A glutamate projecting from a helix, with an arginine one turn before it and a valine one turn after, was the most distinctive residue of the site on the target, a SnoaL-like domain-containing protein. The site continued across neighbouring strands to the charged C-terminal tail.

The target sequence was: MGESENRAVIERLVQCLNDKRTEVMDDLFHEDAVMDWPQSGEQVIGAVNRRAIYGAFPGLPTITPRRMLSAGDLVTLEATLDYDGPVYRSVFIFELRDGRIARETAYWAEPFEAPDWRAAWVKVDPA

The binder was a nanobody, numbered sequentially rather than by an antibody scheme, and it began as: DVQLQASGGGSVQAGGSLRLSCVASQNLGDSVSMGWYRQVPGSQRERVALIFGSLIFYAGSVEGRFTISRDNAKNSIYLQMNNLKPEDSAVYYCRALRDRVYWGQGTQVTVSS

All structures were computed, and effects on binding were predicted from these modelled interfaces rather than measured. Each mutant was made from, and compared with, the best design so far, termed the template.

The first mutant combined L55N, I56T and F57Y in CDR2 with D99E in CDR3. The starting binder had no reliable placement on the target, so the original residues had no assignable contacts. With these substitutions, the binder was predicted to bind less avidly. It too lacked a defined pose, leaving the decline unexplained, and it was set aside.

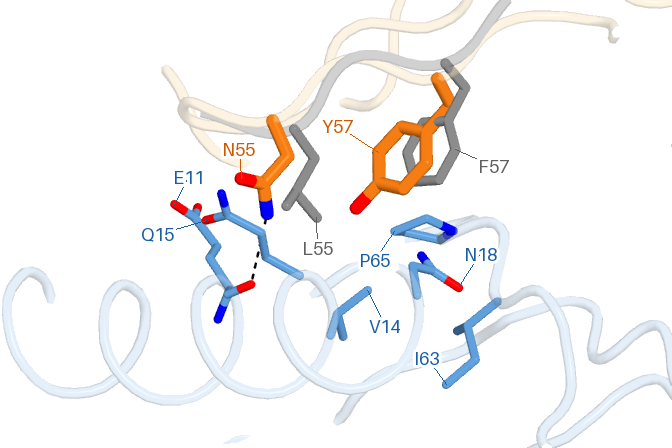
F57Y and L55N near target V14, Q15 and P65, with old side chains in gray, new ones in orange and target residues in blue. These views use one predicted model apiece and draw its polar contacts as dashes; some don't hold up in repeat predictions, and the text doesn't count them.

R100Y exchanged a CDR3 arginine, likewise without assignable contacts, for an aromatic residue. The substitution was predicted to favor binding, and the mutant became the template. A defined pose emerged, although Y100 itself held no persistent contact. Removing a positive charge may have eased the approach to a site containing several basic residues.

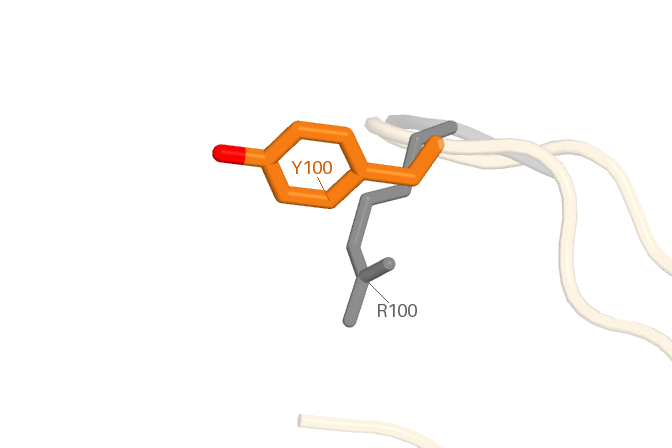
R100Y, with no target residue near enough to be drawn.

F57Y added a hydroxyl to a CDR2 ring that rested against target T64 and P65. With it in place, predicted binding fell sharply, and the template was kept. The mutant could not be placed reliably, suggesting that the hydroxyl was poorly accommodated in this arrangement of the loop.

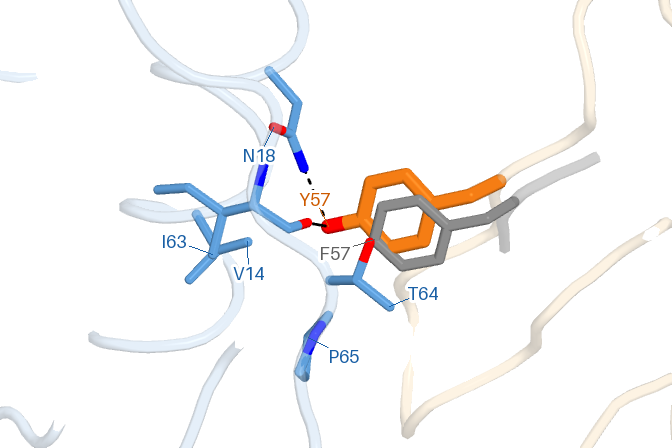
F57Y beside target N18, T64 and P65.

S31G, F52L, G53S and R98F spanned all three CDRs. F52 had lain against target P65, R67 and M68, whereas S31 only grazed target R7, R67 and M68, G53 target E11, and R98 target R67. The set was expected to weaken the complex and was not retained. L52 kept the same partners and S53 hydrogen-bonded to target E11, but binder S54 lost its backbone bond to that glutamate. This loss, or the smaller side chain at 52, may have been responsible.

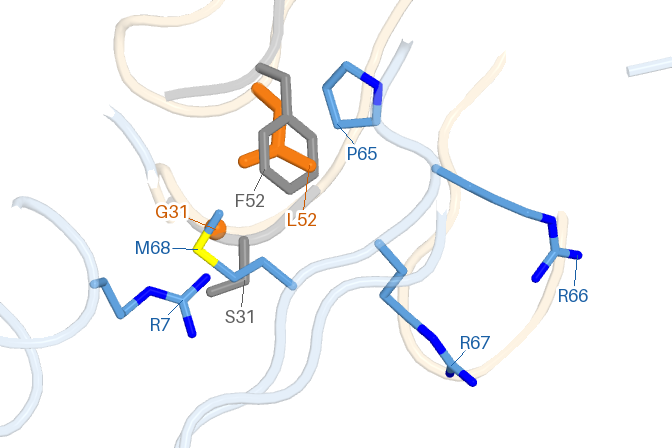
F52L and S31G with target P65, R67 and M68.

S33T, F52W and R98Y enlarged the same phenylalanine together with two residues in marginal contact, S33 with target P65 and R66, and R98 with target R67. In the model, this mutant engaged the target far less strongly than the template did, and it was discarded. No dependable pose remained, and the effect could not be assigned to any one substitution.

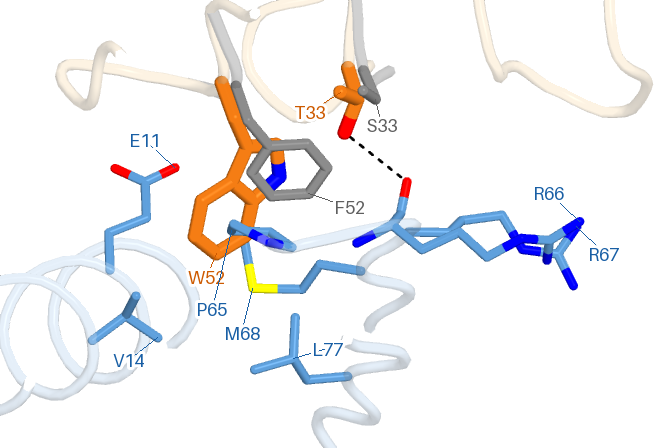
F52W and S33T among target V14, P65, R66, M68 and L77.

S31I, S54N and R95Y altered the lightly engaged S31 and two polar contacts: S54 hydrogen-bonded to target E11, while R95 formed a salt bridge with target D125 and lay against A127. Taken together, they were predicted to make binding much less tight, and the template stood. The pose became uncertain, perhaps because attachments to the helix and the tail were disturbed at once.

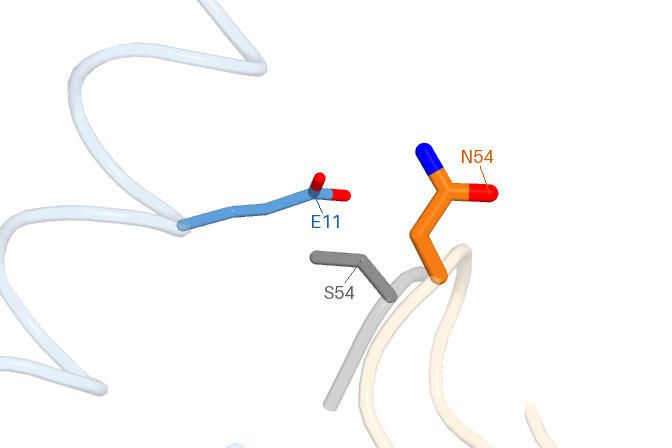
S54N beside target E11.

S33T, G53R and V101G changed one residue in each CDR. S33 and G53 had merely brushed the target's strand and helix, respectively, and V101 had leaned on target D125. With these substitutions, the binder was predicted to bind more avidly, and all three were carried forward. R53 formed a salt bridge with target E11, despite the nearby target R7, while G101 only grazed target P126. T33 hydrogen-bonded to the backbone of target P65 and R66, binder S31 paired with the backbone of target M68, and binder D1 gained a salt bridge to target K123. These polar gains plausibly outweighed some lost packing, although no substitution was tested alone.

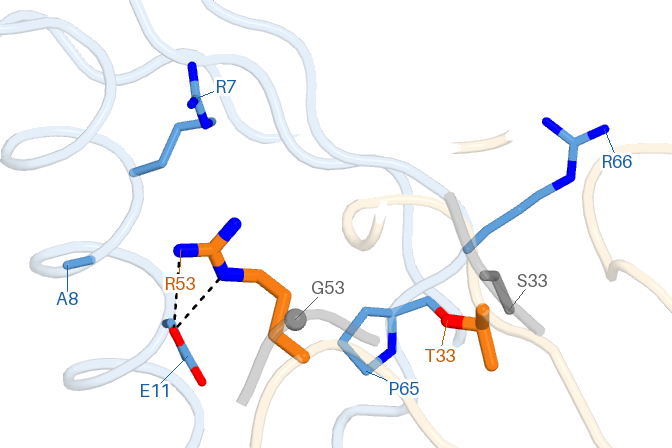
G53R and S33T with target R7, E11, P65 and R66.

T33L, R53N and Y100G replaced the threonine bonded to the target strand, the arginine paired with target E11, and a tyrosine that now rested on target V124 and D125. The combination was predicted to disfavor binding strongly and was dropped. No reliable pose was found, as might follow from removing a hydroxyl, a charge and an aromatic ring at separate parts of the interface.

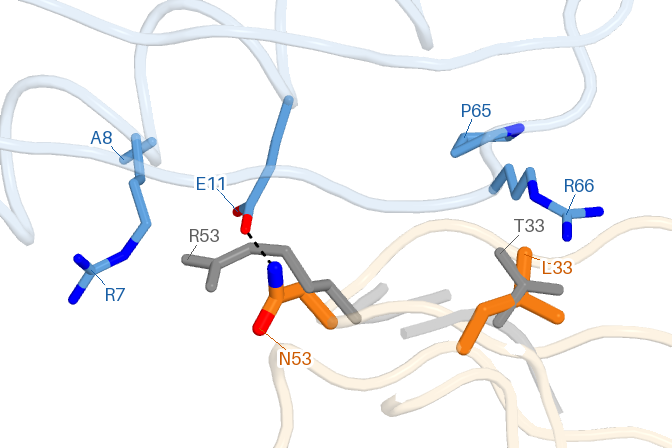
R53N and T33L with target E11, P65 and R66.

S31F, L55A and Y100K affected the serine paired with the backbone of target M68, a leucine lying on target V14 and Q15, and the tyrosine against the tail. With them in place, computed binding fell steeply, and the template was unchanged. The mutant had no settled placement. Alanine probably covered less of the helix and lysine may have been repelled by target K123, but these effects were not separable.

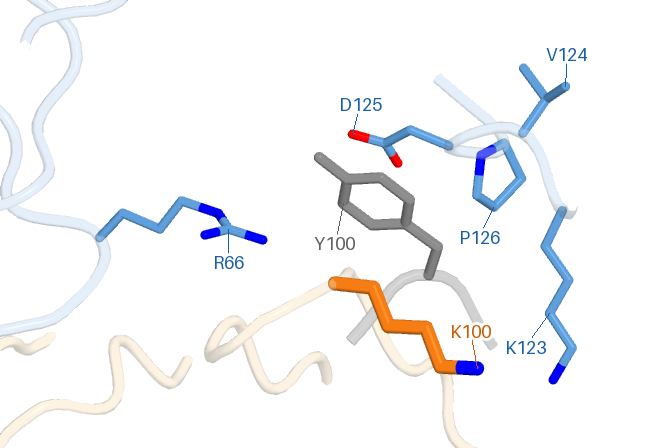
Y100K, superimposed on the template's pose, near target K123, V124 and D125.

S54W replaced the CDR2 serine that held target E11 through both backbone and side chain. This single substitution was expected to weaken the complex greatly and was rejected. The binder could no longer be positioned with confidence, suggesting that a small hydrogen-bonding residue fitted against the helix where a bulky indole did not.

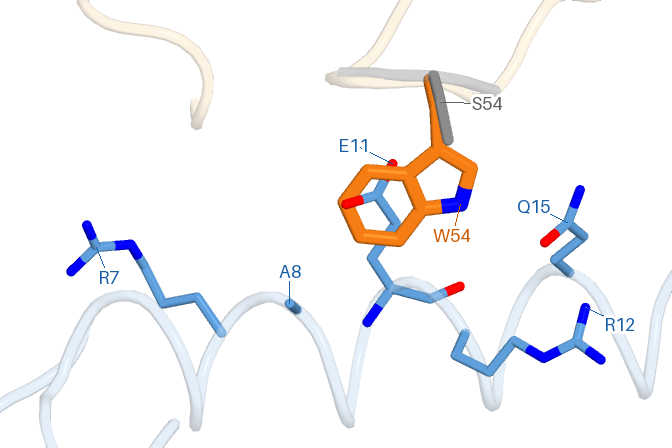
S54W, superimposed on the template's pose, near target A8, E11, R12 and Q15.

F52W was next made alone, at a phenylalanine then contacting target P65 and M68. The mutant was predicted to engage the target more strongly than the template did, and replaced it. W52 kept both partners and also reached target E11, V14 and L77, so the larger ring appeared to fill a mostly hydrophobic space between helix and strands. Its earlier showing had presumably reflected the accompanying substitutions or the different template.

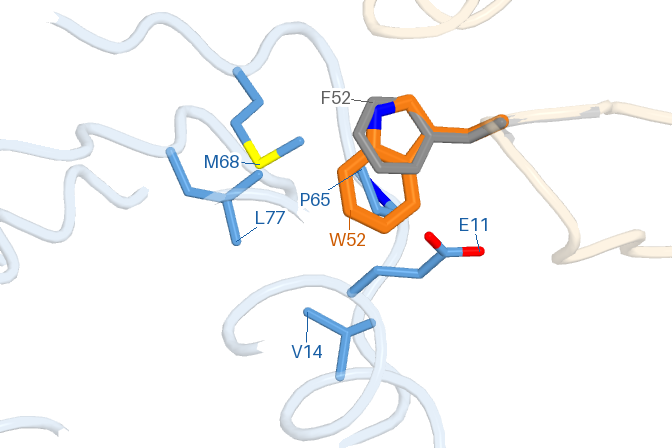
F52W among target E11, V14, P65, M68 and L77.

L55V, F57Y, L97V and D99E made conservative changes in CDR2 and CDR3. L55 had contacted target V14 and Q15, F57 target T64 and P65, and the L97 backbone target R66, while D99 had no lasting partner. Together they were predicted to give tighter binding, and all entered the template. The pose shifted: V55 added target E11, Y57 moved to target T62, V97 lay against target R66, and the E99 backbone bonded to that arginine. Binder R47 gained a salt bridge to target D82 and binder L50 met target T64, while binder S31 released target M68. The shift may explain why Y57 was now tolerated.

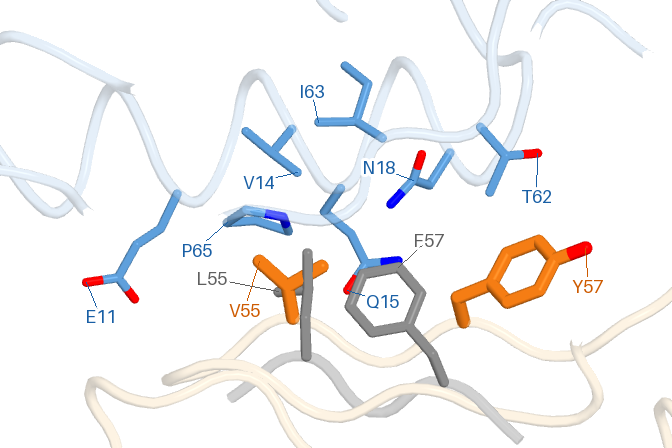
L55V and F57Y with target E11, V14, Q15 and T62.

G101D added a carboxylate to a CDR3 residue whose backbone bonded to target D125. With it, the binder was predicted to bind about as before, so the template kept glycine. D101 preserved that bond and formed a salt bridge with target R66, but also sat close to the negative charge of target D125. Attraction and repulsion may have roughly cancelled.

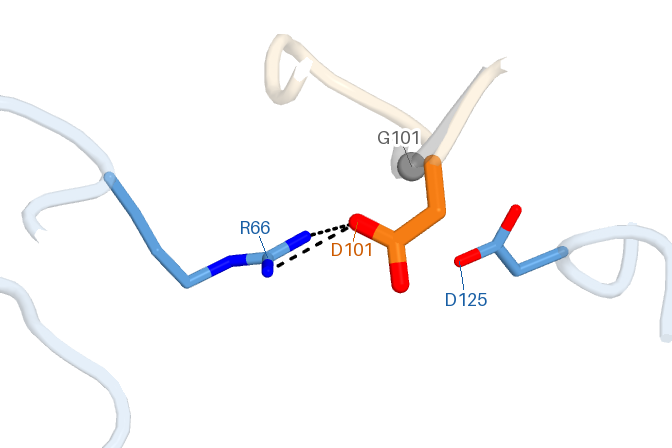
G101D with target R66 and D125.

E99I placed a branched hydrophobic residue where the glutamate's backbone bonded to target R66. The substitution was predicted to disfavor binding markedly and was not kept. The backbone bond survived, so the contacts did not explain the result. The acidic side chain may have offered longer-range attraction to target R66 and R67.

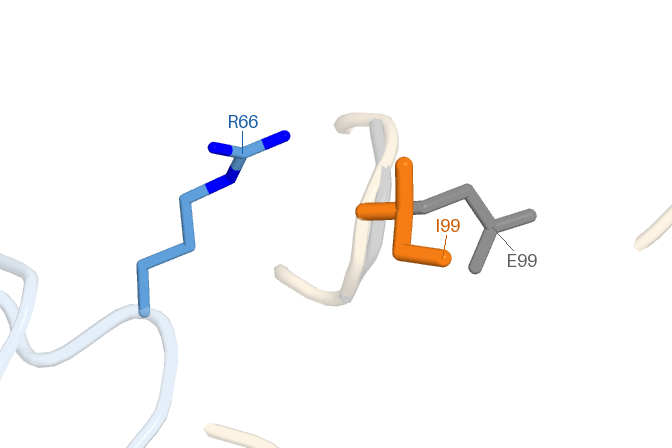
E99I beside target R66.

L50T shortened a CDR2 side chain that rested on target T64. With threonine in place, predicted binding fell, and leucine was retained. T50 made no consistent contact, and binder W103 lost its packing against target A127. Threonine was probably too short to reach the strand.

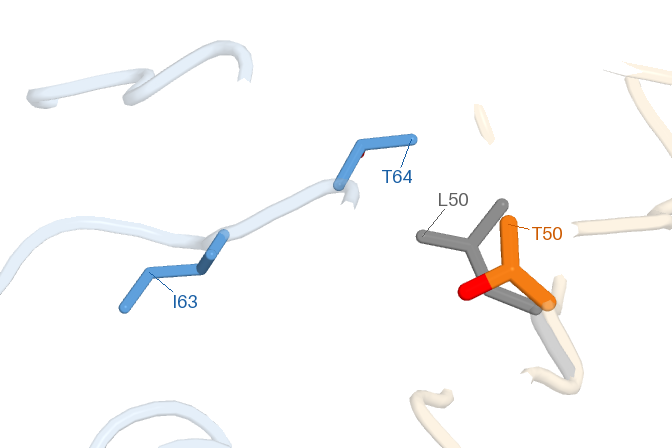
L50T near target I63 and T64.

E99P returned to the glutamate bonded to target R66, this time constraining the backbone. It was expected to weaken the complex, and the template stood. The bond again persisted, but binder V97 lost its packing on target R66 and binder Y100 its packing on target K123. Binder R98 engaged target R66 while approaching the like charge of target R67. Both the rearrangement and the missing negative charge may have contributed.

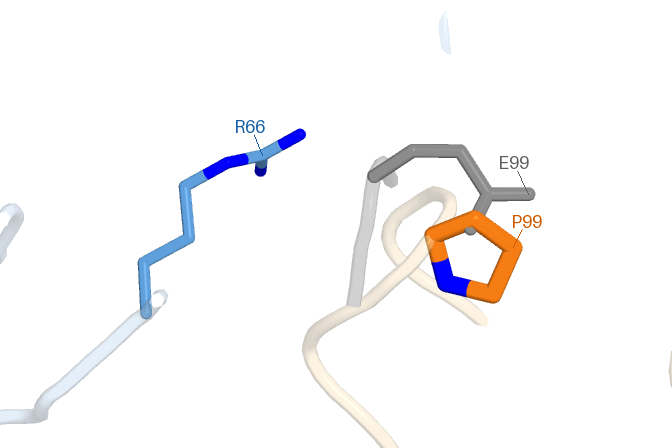
E99P beside target R66.

V55L and Y57F restored the original residues at positions contacting the target's helix and T62, while V97Q and E99N put amides at two contacts with target R66. The mutant was predicted to engage the target far less strongly than the template did and was discarded. It had no well-defined pose, possibly because the residues supporting the shifted arrangement were replaced together.

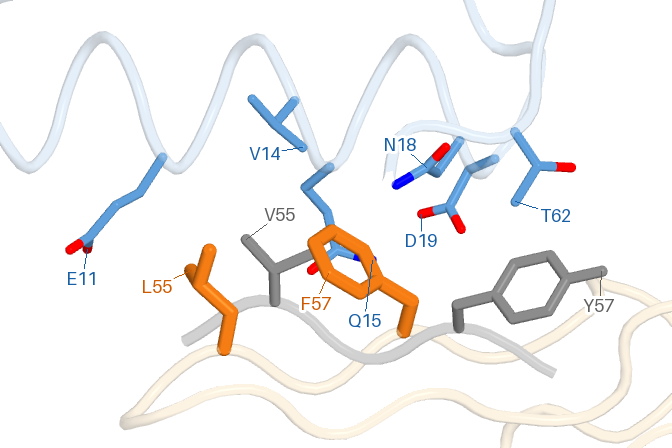
V55L and Y57F with target V14, Q15, N18 and T62.

Y100E replaced the CDR3 ring lying against target K123 and D125. Taken alone, it was predicted to make binding less tight, and tyrosine was kept. E100 still touched target D125 but brought like charges together, and binder G101 lost its backbone bond to that aspartate. Repulsion and reduced packing probably loosened the hold on the tail.

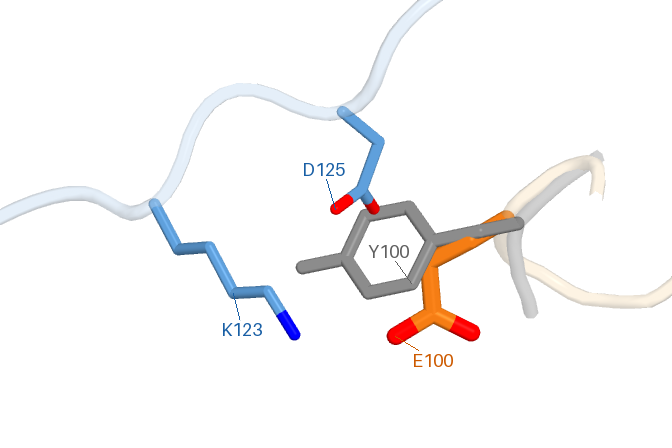
Y100E beside target K123 and D125.

The best design overall carried S33T, F52W, G53R, L55V, F57Y, L97V, D99E, R100Y and V101G. It had a confidently modelled interface and was predicted to bind far better than the starting nanobody.

Its sequence was: DVQLQASGGGSVQAGGSLRLSCVASQNLGDSVTMGWYRQVPGSQRERVALIWRSVIYYAGSVEGRFTISRDNAKNSIYLQMNNLKPEDSAVYYCRAVREYGYWGQGTQVTVSS

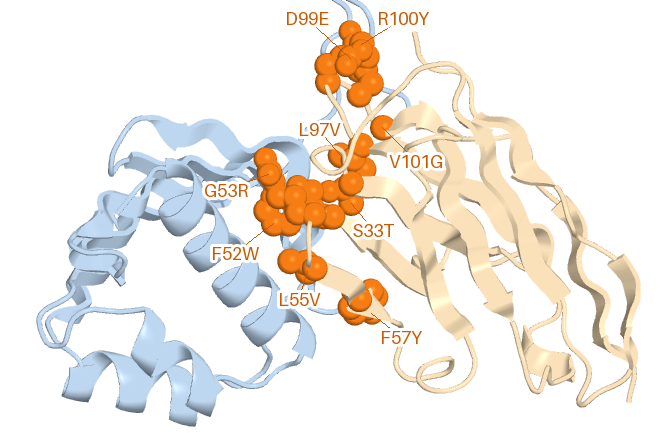
The whole final complex, with the target in pale blue, the binder in pale orange and side chains that differ from the start as orange spheres.

The predictions favored a binder that engaged helix, strands and tail together. In CDR2, they favored tryptophan at 52 against target V14, P65, M68 and L77, serine at 54 bonded to target E11, and leucine at 50 reaching target T64. Arginine at 53 paired with target E11, threonine at 33 bonded to the strand backbone, and valines at 55 and 97 lay on the helix and target R66, although these four were supported only in combinations. In CDR3, tyrosine was preferred at 100 against the tail, and glutamate over isoleucine or proline at 99. Framework D1 and R47 added salt bridges, while binder R95 and W103 held target A127.

The predictions disfavored a bulky residue at binder position 54, a shorter polar one at 50 and a negative charge at 100, and an acid at 101 brought no net gain. Tyrosine at 57 depended on its context, being strongly disfavored alone in an earlier template and accommodated only alongside other substitutions in a shifted pose.